# Editing a nanobody against a tetratricopeptide repeat protein

The target is a tetratricopeptide repeat protein from an Atribacteria bacterium, possibly a single domain of it: MKALDLATSSSSPPSGNTGIIIYLNTRIGYIYYEKKKYSQAIKYLEKAEVMSPHYLEAVYYLGLSYDKIGEKEKARKFLSRVIELAPQSEFAQEAEKKLKKFE

The starting binder is a 117-residue nanobody: QVQLQESGGGLVQAGGSLRLSCKASGINVNEYDVTWYRQAPGKERELVALINPQGYSVTVDSVKGRFTISRDNVQNTVYLEMNNLKPEDTAVYYCNAESLLRKRDYWGQGTQVTVSS

A model of the two together, with the target as the first chain:
Amino acid sequence: MKALDLATSSSSPPSGNTGIIIYLNTRIGYIYYEKKKYSQAIKYLEKAEVMSPHYLEAVYYLGLSYDKIGEKEKARKFLSRVIELAPQSEFAQEAEKKLKKFE
Amino acid sequence: QVQLQESGGGLVQAGGSLRLSCKASGINVNEYDVTWYRQAPGKERELVALINPQGYSVTVDSVKGRFTISRDNVQNTVYLEMNNLKPEDTAVYYCNAESLLRKRDYWGQGTQVTVSS
Repeated sequence: MKALDLATSSSSPPSGNTGIIIYLNTRIGYIYYEKKKYSQAIKYLEKAEVMSPHYLEAVYYLGLSYDKIGEKEKARKFLSRVIELAPQSEFAQEAEKKLKKFE
Repeated sequence: QVQLQESGGGLVQAGGSLRLSCKASGINVNEYDVTWYRQAPGKERELVALINPQGYSVTVDSVKGRFTISRDNVQNTVYLEMNNLKPEDTAVYYCNAESLLRKRDYWGQGTQVTVSS
């Protein structure tokens, strides 16, 4: 919580803090996802995804969150992106498993 | 058994340098978000630097240009190189390894850094 407050409150541009903002919004989104508050999860995960479309944790949980609210095409889009971005990653393996269950 | 062992702290004069190490066992550091936090007496713990599995790394603005985070996958260790140290850098430094995919979160015991003027 303290690091997020530092990253989001500033009288000067947070030039080195962009990565921390991405990281913390992803964690907040994940917490909302675990609490089954998927619309709130999407809000924070999209903030991270917009800032870094390659941040796998955010893209993966964004895909899962869209699936949970019934937005199947958006879920496929983001989970497929995980596979495209890092096909050898553990995230890609999990994304493939999730996509197979859509069928 | 997962353990994170911090080392490299100590007493140093202002302007000096230290390199902290976070050596992991039981996990591979390249699969976790590894973060250095610090906590000064009477203050809340604050994030200092992070490195993620893809190698993306950042430092907070207050230490940018002075601190560098890096990772050695062969030694299974994450480093915090601290240069041009100031008295306000005095704190206990902790490393944290977290994986949201695995839902795992590990902490080291901390190492004291004391910067004298």

Residues are numbered sequentially along each chain, not by an antibody scheme. All structures and outcomes here are computed predictions, untested by experiment.

The site is mostly helical. In the starting complex, the binder's CDR2 loop and nearby framework cover target Gly19, Ile20 and Tyr23. Its CDR3 loop reaches the target's aromatic Tyr30, Tyr60, Tyr61 and Phe91, along with the charged Arg27, Glu34, Glu90 and Glu94.

Each candidate makes one edit to the reference, meaning the best binder design so far, and is compared with it.

## Leu50→Tyr

Leu50, in the binder's CDR2, rests against target Tyr23. Given Leu50→Tyr, the model expects essentially unaltered binding, so the starting design remains the reference.

The tyrosine packs against target Ile20 and Tyr23 and hydrogen-bonds to the Gly19 backbone. Elsewhere, binder Thr35 gains a hydrogen bond to target Tyr23, while binder Gln54 loses touch with target Leu56. The gains and losses may cancel.

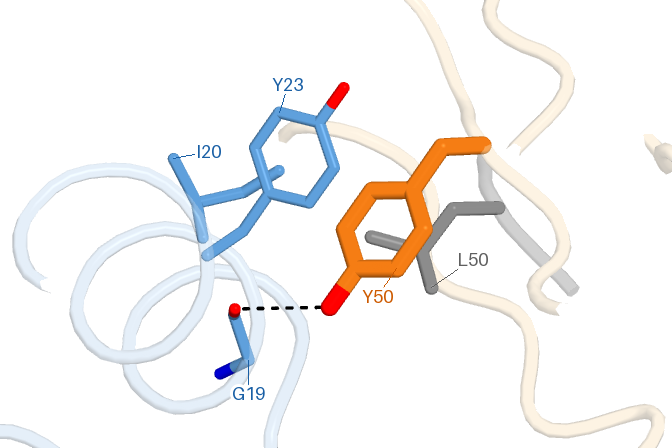
Leu50→Tyr beside target Gly19, Ile20 and Tyr23, with the old side chain gray, the new one orange and target residues blue. Dashes in these pictures mark polar contacts in a single prediction; the discussion ignores those that don't recur across predictions.

## Lys103→Leu

Binder Lys103, in CDR3, forms a salt bridge with target Glu34. Introducing Lys103→Leu sharply decreases predicted affinity, and the edit is dropped.

The model cannot place this candidate reliably. Leucine has no charge to offer the glutamate, so losing the salt bridge is the likely cause.

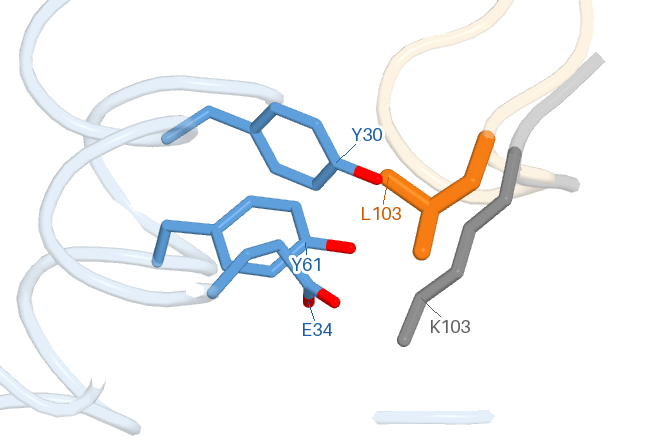
Lys103→Leu laid onto the reference's pose, with target Tyr30, Glu34 and Tyr61.

## Leu100→Val

Also in CDR3, Leu100 lies against target Tyr30, and its backbone hydrogen-bonds to target Tyr61. The verdict on Leu100→Val is reduced predicted binding, so leucine stays.

No dependable pose emerges. Valine is shorter and branches next to the backbone, so it may fall short of Tyr30 or strain the loop.

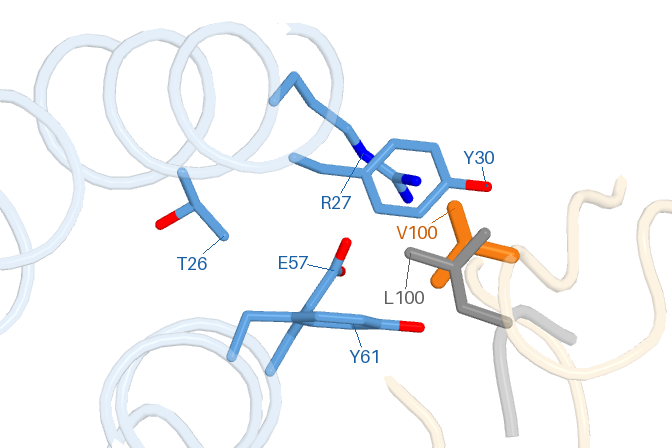
Leu100→Val among target Thr26, Arg27, Tyr30, Glu57 and Tyr61.

## Arg102→Phe

Binder Arg102 links CDR3 to target Glu90 through a salt bridge. Given Arg102→Phe, the model expects diminished binding, and the reference holds.

The candidate's placement is uncertain. Phenylalanine is bulky but neutral, which probably makes it a poor partner for this acidic patch.

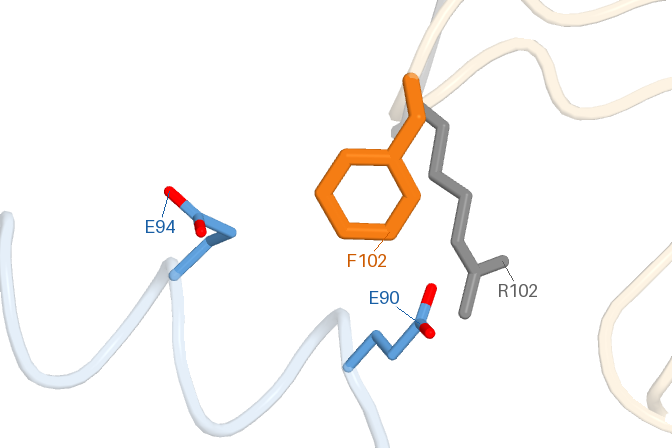
Arg102→Phe near target Glu90 and Glu94.

## Leu100→Trp

This edit returns to binder Leu100, with its side chain on target Tyr30 and its backbone bonded to Tyr61. Introducing Leu100→Trp increases predicted affinity, and the candidate becomes the reference.

Tryptophan spreads across target Thr26, Arg27, Tyr30, Glu57 and Tyr61, plausibly covering surface that leucine leaves open in this design. Other contacts shift too: binder Thr59 and Asp61 engage target Asn17, while binder Asp33 and Tyr56 lose their packing on target Tyr23 and Gly19, respectively.

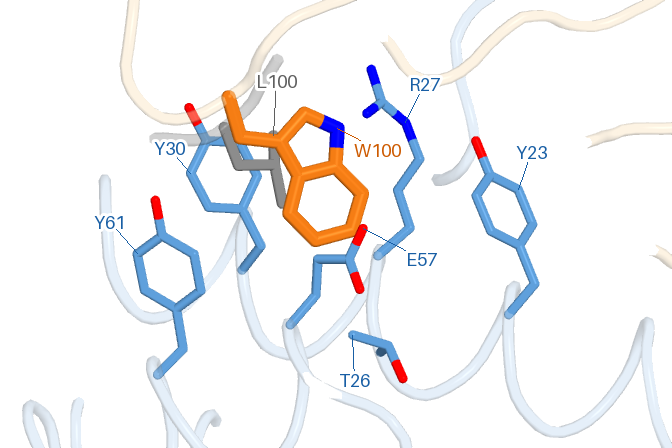
Leu100→Trp with target Tyr23, Thr26, Arg27, Tyr30, Glu57 and Tyr61.

## Arg102→Thr

With Trp100 in place, binder Arg102 still pairs with target Glu90. The verdict on Arg102→Thr is greatly reduced predicted binding, and arginine is retained.

The model finds no convincing pose. A small polar residue and a large aromatic one have now both fallen short here, which suggests that the arginine's charge and reach matter.

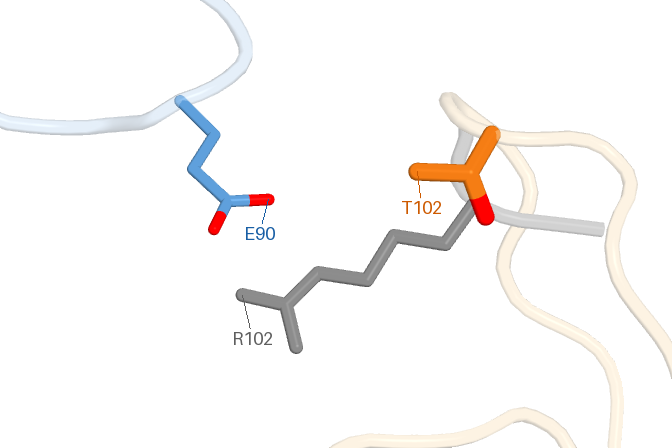
Arg102→Thr next to target Glu90.

## Leu50→Phe

In CDR2, binder Leu50 still touches target Tyr23. Given Leu50→Phe, the model expects weaker binding, so the edit is set aside.

Phenylalanine touches the same residue, and the contacts do not explain the loss. Tyrosine's hydrogen bond may have offset an awkward ring earlier, though that edit was made on a different reference.

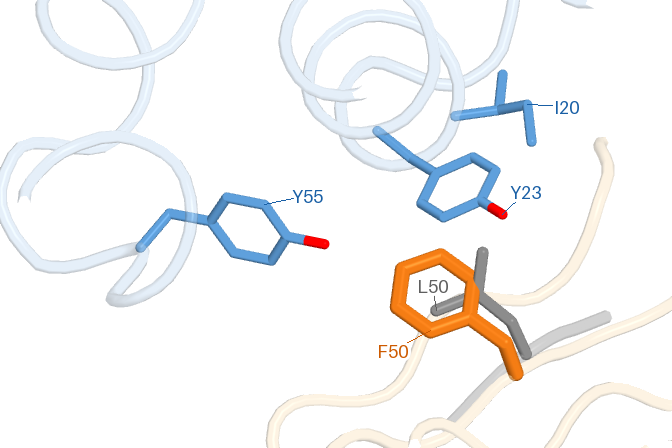
Leu50→Phe alongside target Ile20, Tyr23 and Tyr55.

## Leu101→His

Leu101, in the binder's CDR3, nestles against target Tyr60, Glu90, Phe91 and Glu94. Introducing Leu101→His greatly decreases predicted affinity, leaving the reference as it is.

The pose is too uncertain to read. Despite the nearby glutamates, this spot probably suits a nonpolar side chain that fits against the aromatic rings, and histidine is flatter and more polar than leucine.

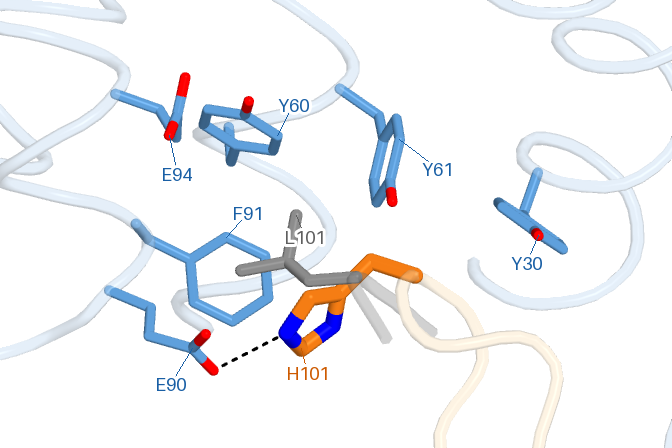
Leu101→His among target Tyr60, Tyr61, Glu90, Phe91 and Glu94.

## Asn52→Leu

In the reference, Asn52 of CDR2 hydrogen-bonds to target Glu57. The verdict on Asn52→Leu is much weaker predicted binding, so asparagine stays.

The model no longer settles on a clear arrangement. Leucine is similar in size but its side chain cannot donate a hydrogen bond, which may leave the glutamate partly covered and without a partner.

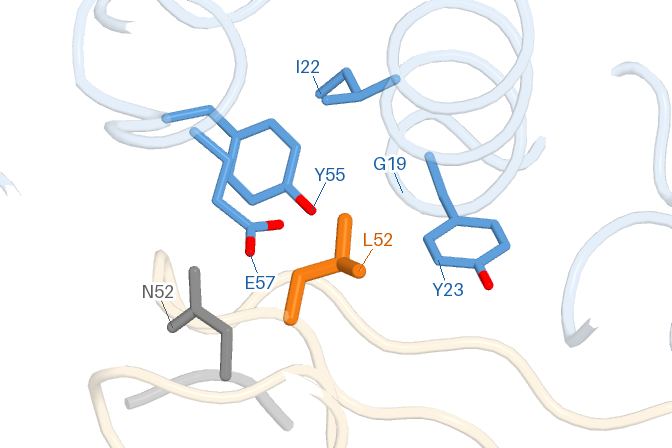
Asn52→Leu near target Tyr23, Tyr55 and Glu57.

## Tyr56→Val

Binder Tyr56, in CDR2, now leans on target Tyr55. Given Tyr56→Val, the model expects severely diminished binding, and the edit is discarded.

Valine makes no consistent contact with the target. It is hydrophobic, but apparently too short to replace the contact between two rings.

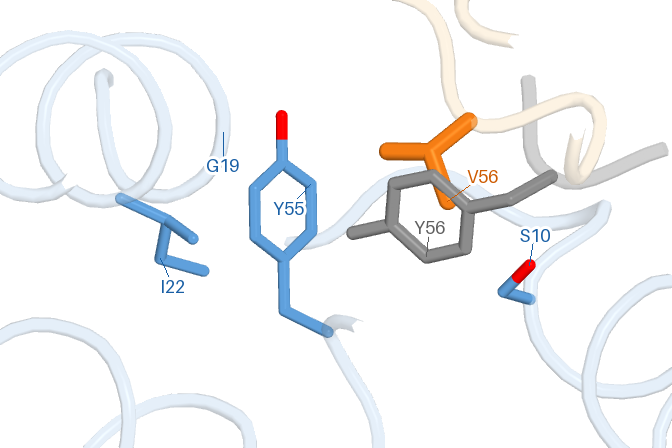
Tyr56→Val with target Ser10, Gly19, Ile22 and Tyr55.

## Leu101→Pro

Binder Leu101 is the CDR3 residue that meets target Tyr60, Phe91 and the neighboring glutamates. Introducing Leu101→Pro steeply lowers predicted affinity, and leucine is kept.

As with histidine, there is no trustworthy pose. Both replacements probably give up leucine's nonpolar fit, and proline may also distort the loop by restricting its backbone.

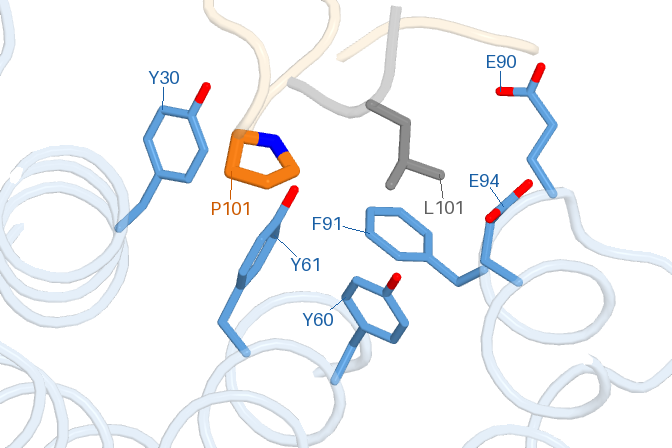
Leu101→Pro laid onto the reference's pose, with target Tyr60, Glu90, Phe91 and Glu94.

## Tyr56→Asp

This edit puts an acid in place of binder Tyr56, the CDR2 ring resting on target Tyr55. The verdict on Tyr56→Asp is strongly reduced predicted binding, so the reference stands.

Aspartate only grazes Tyr55, the binder shifts, and its framework Val60 loses contact with target Ile20. Together with the valine result, this suggests that position 56 needs a large packing surface.

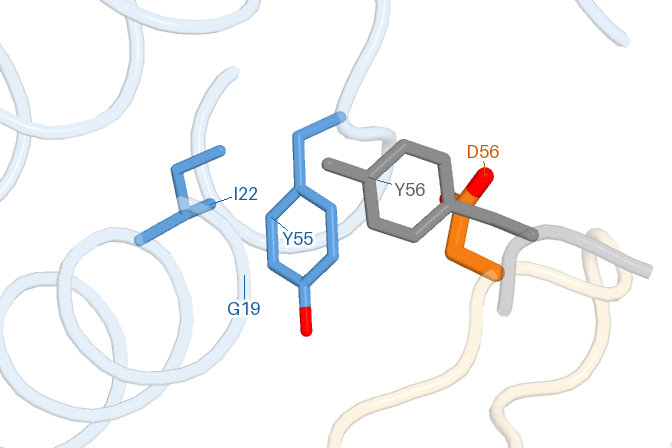
Tyr56→Asp beside target Gly19, Ile22 and Tyr55.

## Val58→Ala

Val58, in the binder's CDR2, sits over target Gly19 and Ile20. Given Val58→Ala, the model expects improved binding, and Ala58 joins Trp100 in the reference.

Alanine keeps the same partners. Binder Thr35 now packs against target Tyr23 and binder Tyr56 regains target Gly19, although binder Thr59 loses its backbone hydrogen bond to target Asn17. A smaller side chain may let the binder settle more closely against this helix.

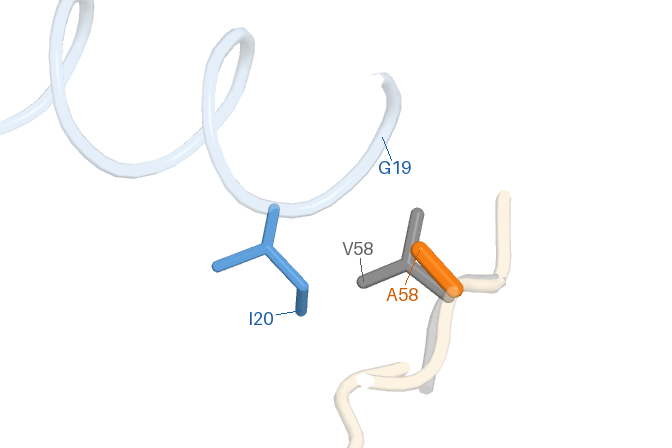
Val58→Ala over target Gly19 and Ile20.

## Ser99→Arg

Binder Ser99 lies in CDR3 but has no lasting contact with the target. Introducing Ser99→Arg decreases predicted affinity, and serine remains.

The new arginine forms a salt bridge with target Glu90, and binder Arg102 gains one with target Glu94. These favorable-looking contacts do not account for the result. One possibility is that fixing a long, charged side chain in place and stripping away its water costs more than the pairing returns.

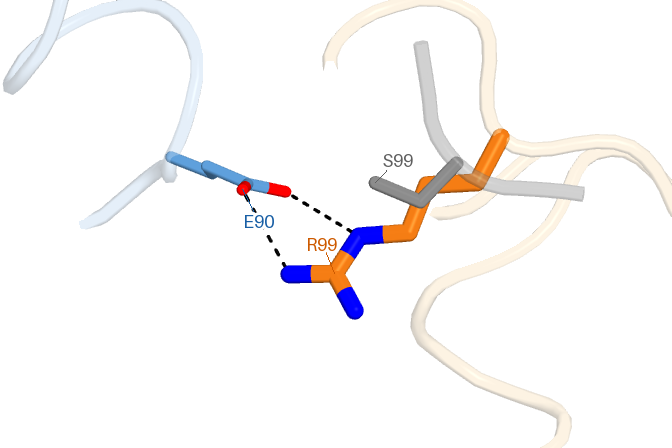
Ser99→Arg near target Glu90.

## Thr35→Leu

Thr35, in the binder's CDR1, touches target Tyr23. The verdict on Thr35→Leu is roughly unchanged predicted binding, so the edit is not carried forward.

Leucine touches the same ring. Binder Asn52 and Glu98 pick up hydrogen bonds to target Glu57 and Tyr23, respectively, and binder Arg102 packs against target Glu90. These additions bring no clear benefit, and threonine seems to supply enough packing already.

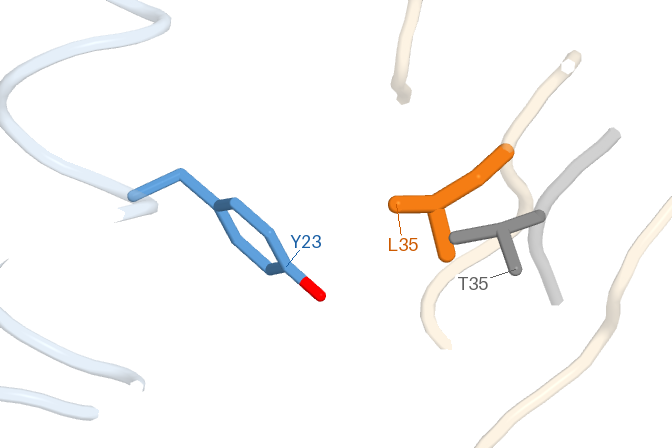
Thr35→Leu next to target Tyr23.

## Pro53→Ile

Binder Pro53, in CDR2, just brushes target Glu57. Given Pro53→Ile, the model expects stronger binding, and Ile53 enters the reference.

Isoleucine packs against target Glu57 and Phe91. Its neighbors gain as well: binder Asn52 packs against and hydrogen-bonds to target Tyr55, and binder Gln54 bonds to the backbone of target His54. The benefit could come from the larger nonpolar side chain, from freeing the backbone of proline's constraint, or from both.

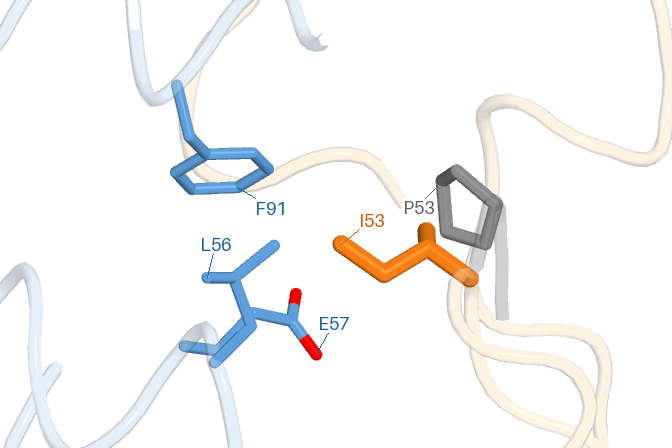
Pro53→Ile with target Leu56, Glu57 and Phe91.

## Trp100→Leu

This edit restores the original CDR3 residue where Trp100 now spans target Tyr23, Thr26, Arg27, Tyr30, Glu57 and Tyr61. Introducing Trp100→Leu leaves predicted affinity about the same, and the reference keeps tryptophan.

Leucine preserves the backbone hydrogen bond to target Tyr61 and now reaches Arg27 and Glu57 as well as Tyr30. Binder Lys103 adds packing on target Glu34, while binder Glu31 comes near the like-charged target Glu90. The intervening CDR2 edits may seat leucine better than before, so tryptophan's advantage appears to depend on context.

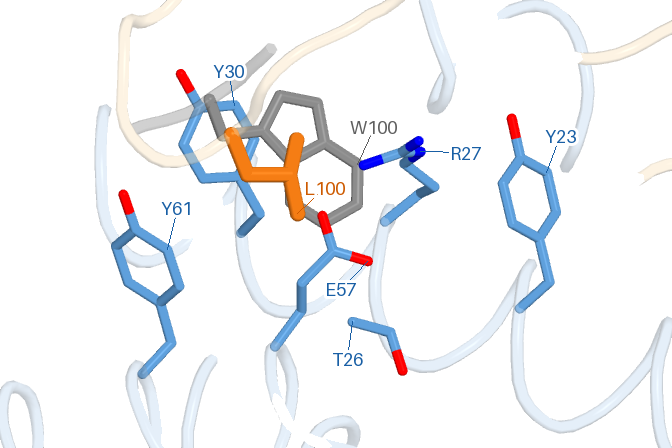
Trp100→Leu among target Tyr23, Thr26, Arg27, Tyr30, Glu57 and Tyr61.

## Asp33→Asn

Binder Asp33, in CDR1, lies against target Tyr23 with its negative charge close to target Glu57. The verdict on Asp33→Asn is improved predicted binding, and this candidate becomes the reference.

Asparagine keeps the Tyr23 contact and hydrogen-bonds to Glu57. Because the two side chains have nearly the same shape, the gain likely comes from replacing a repelling charge with a hydrogen-bond donor.

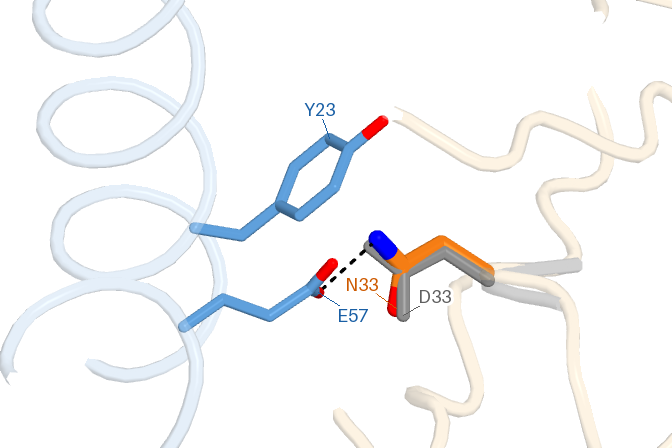
Asp33→Asn beside target Tyr23 and Glu57.

## Asp33→Asn + Pro53→Ile + Val58→Ala + Leu100→Trp

The best design overall carries these four edits. It is predicted to bind far better than the starting nanobody, and the model is confident in its interface.

Its sequence is: QVQLQESGGGLVQAGGSLRLSCKASGINVNEYNVTWYRQAPGKERELVALINIQGYSATVDSVKGRFTISRDNVQNTVYLEMNNLKPEDTAVYYCNAESWLRKRDYWGQGTQVTVSS

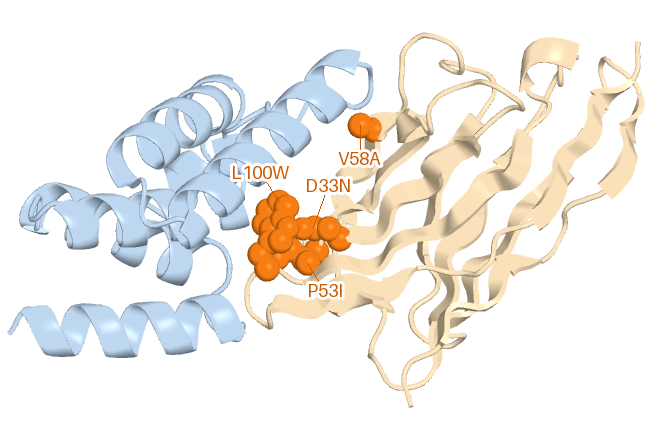
The whole final complex, with the target pale blue, the binder pale orange and the side chains that differ from the start as orange spheres.

## What this target wants from a binder

In CDR3, the predictions favor a hydrophobic center flanked by matched charges. Position 100 does well with tryptophan, or with leucine in the later setting, against target Tyr30 and its neighbors. Leu101 suits target Tyr60 and Phe91. Binder Arg102 and Lys103 are best kept positive, facing target Glu90 and Glu34. Binder Glu98 pairs with target Arg27, though no edit tests it.

In CDR1 and CDR2, the predictions favor neutral hydrogen-bonding side chains at 33 and 52, near target Glu57 and Tyr55. They also favor isoleucine at 53 to reach target Phe91, tyrosine at 56 against target Tyr55, and a small residue at 58 over target Gly19 and Ile20. Binder Leu50, with the untested framework residues Leu47 and Val60, covers the target's Ile20 and Tyr23 patch. Tyrosine at 50 and leucine at 35 are tolerated without clear gain.

The predictions argue against an acid at 33 or 56, valine at 56 or 100, phenylalanine at 50, leucine at 52, histidine or proline at 101, and removing the charges at 102 and 103. They also disfavor arginine at 99, where an added salt bridge still leaves predicted binding weaker.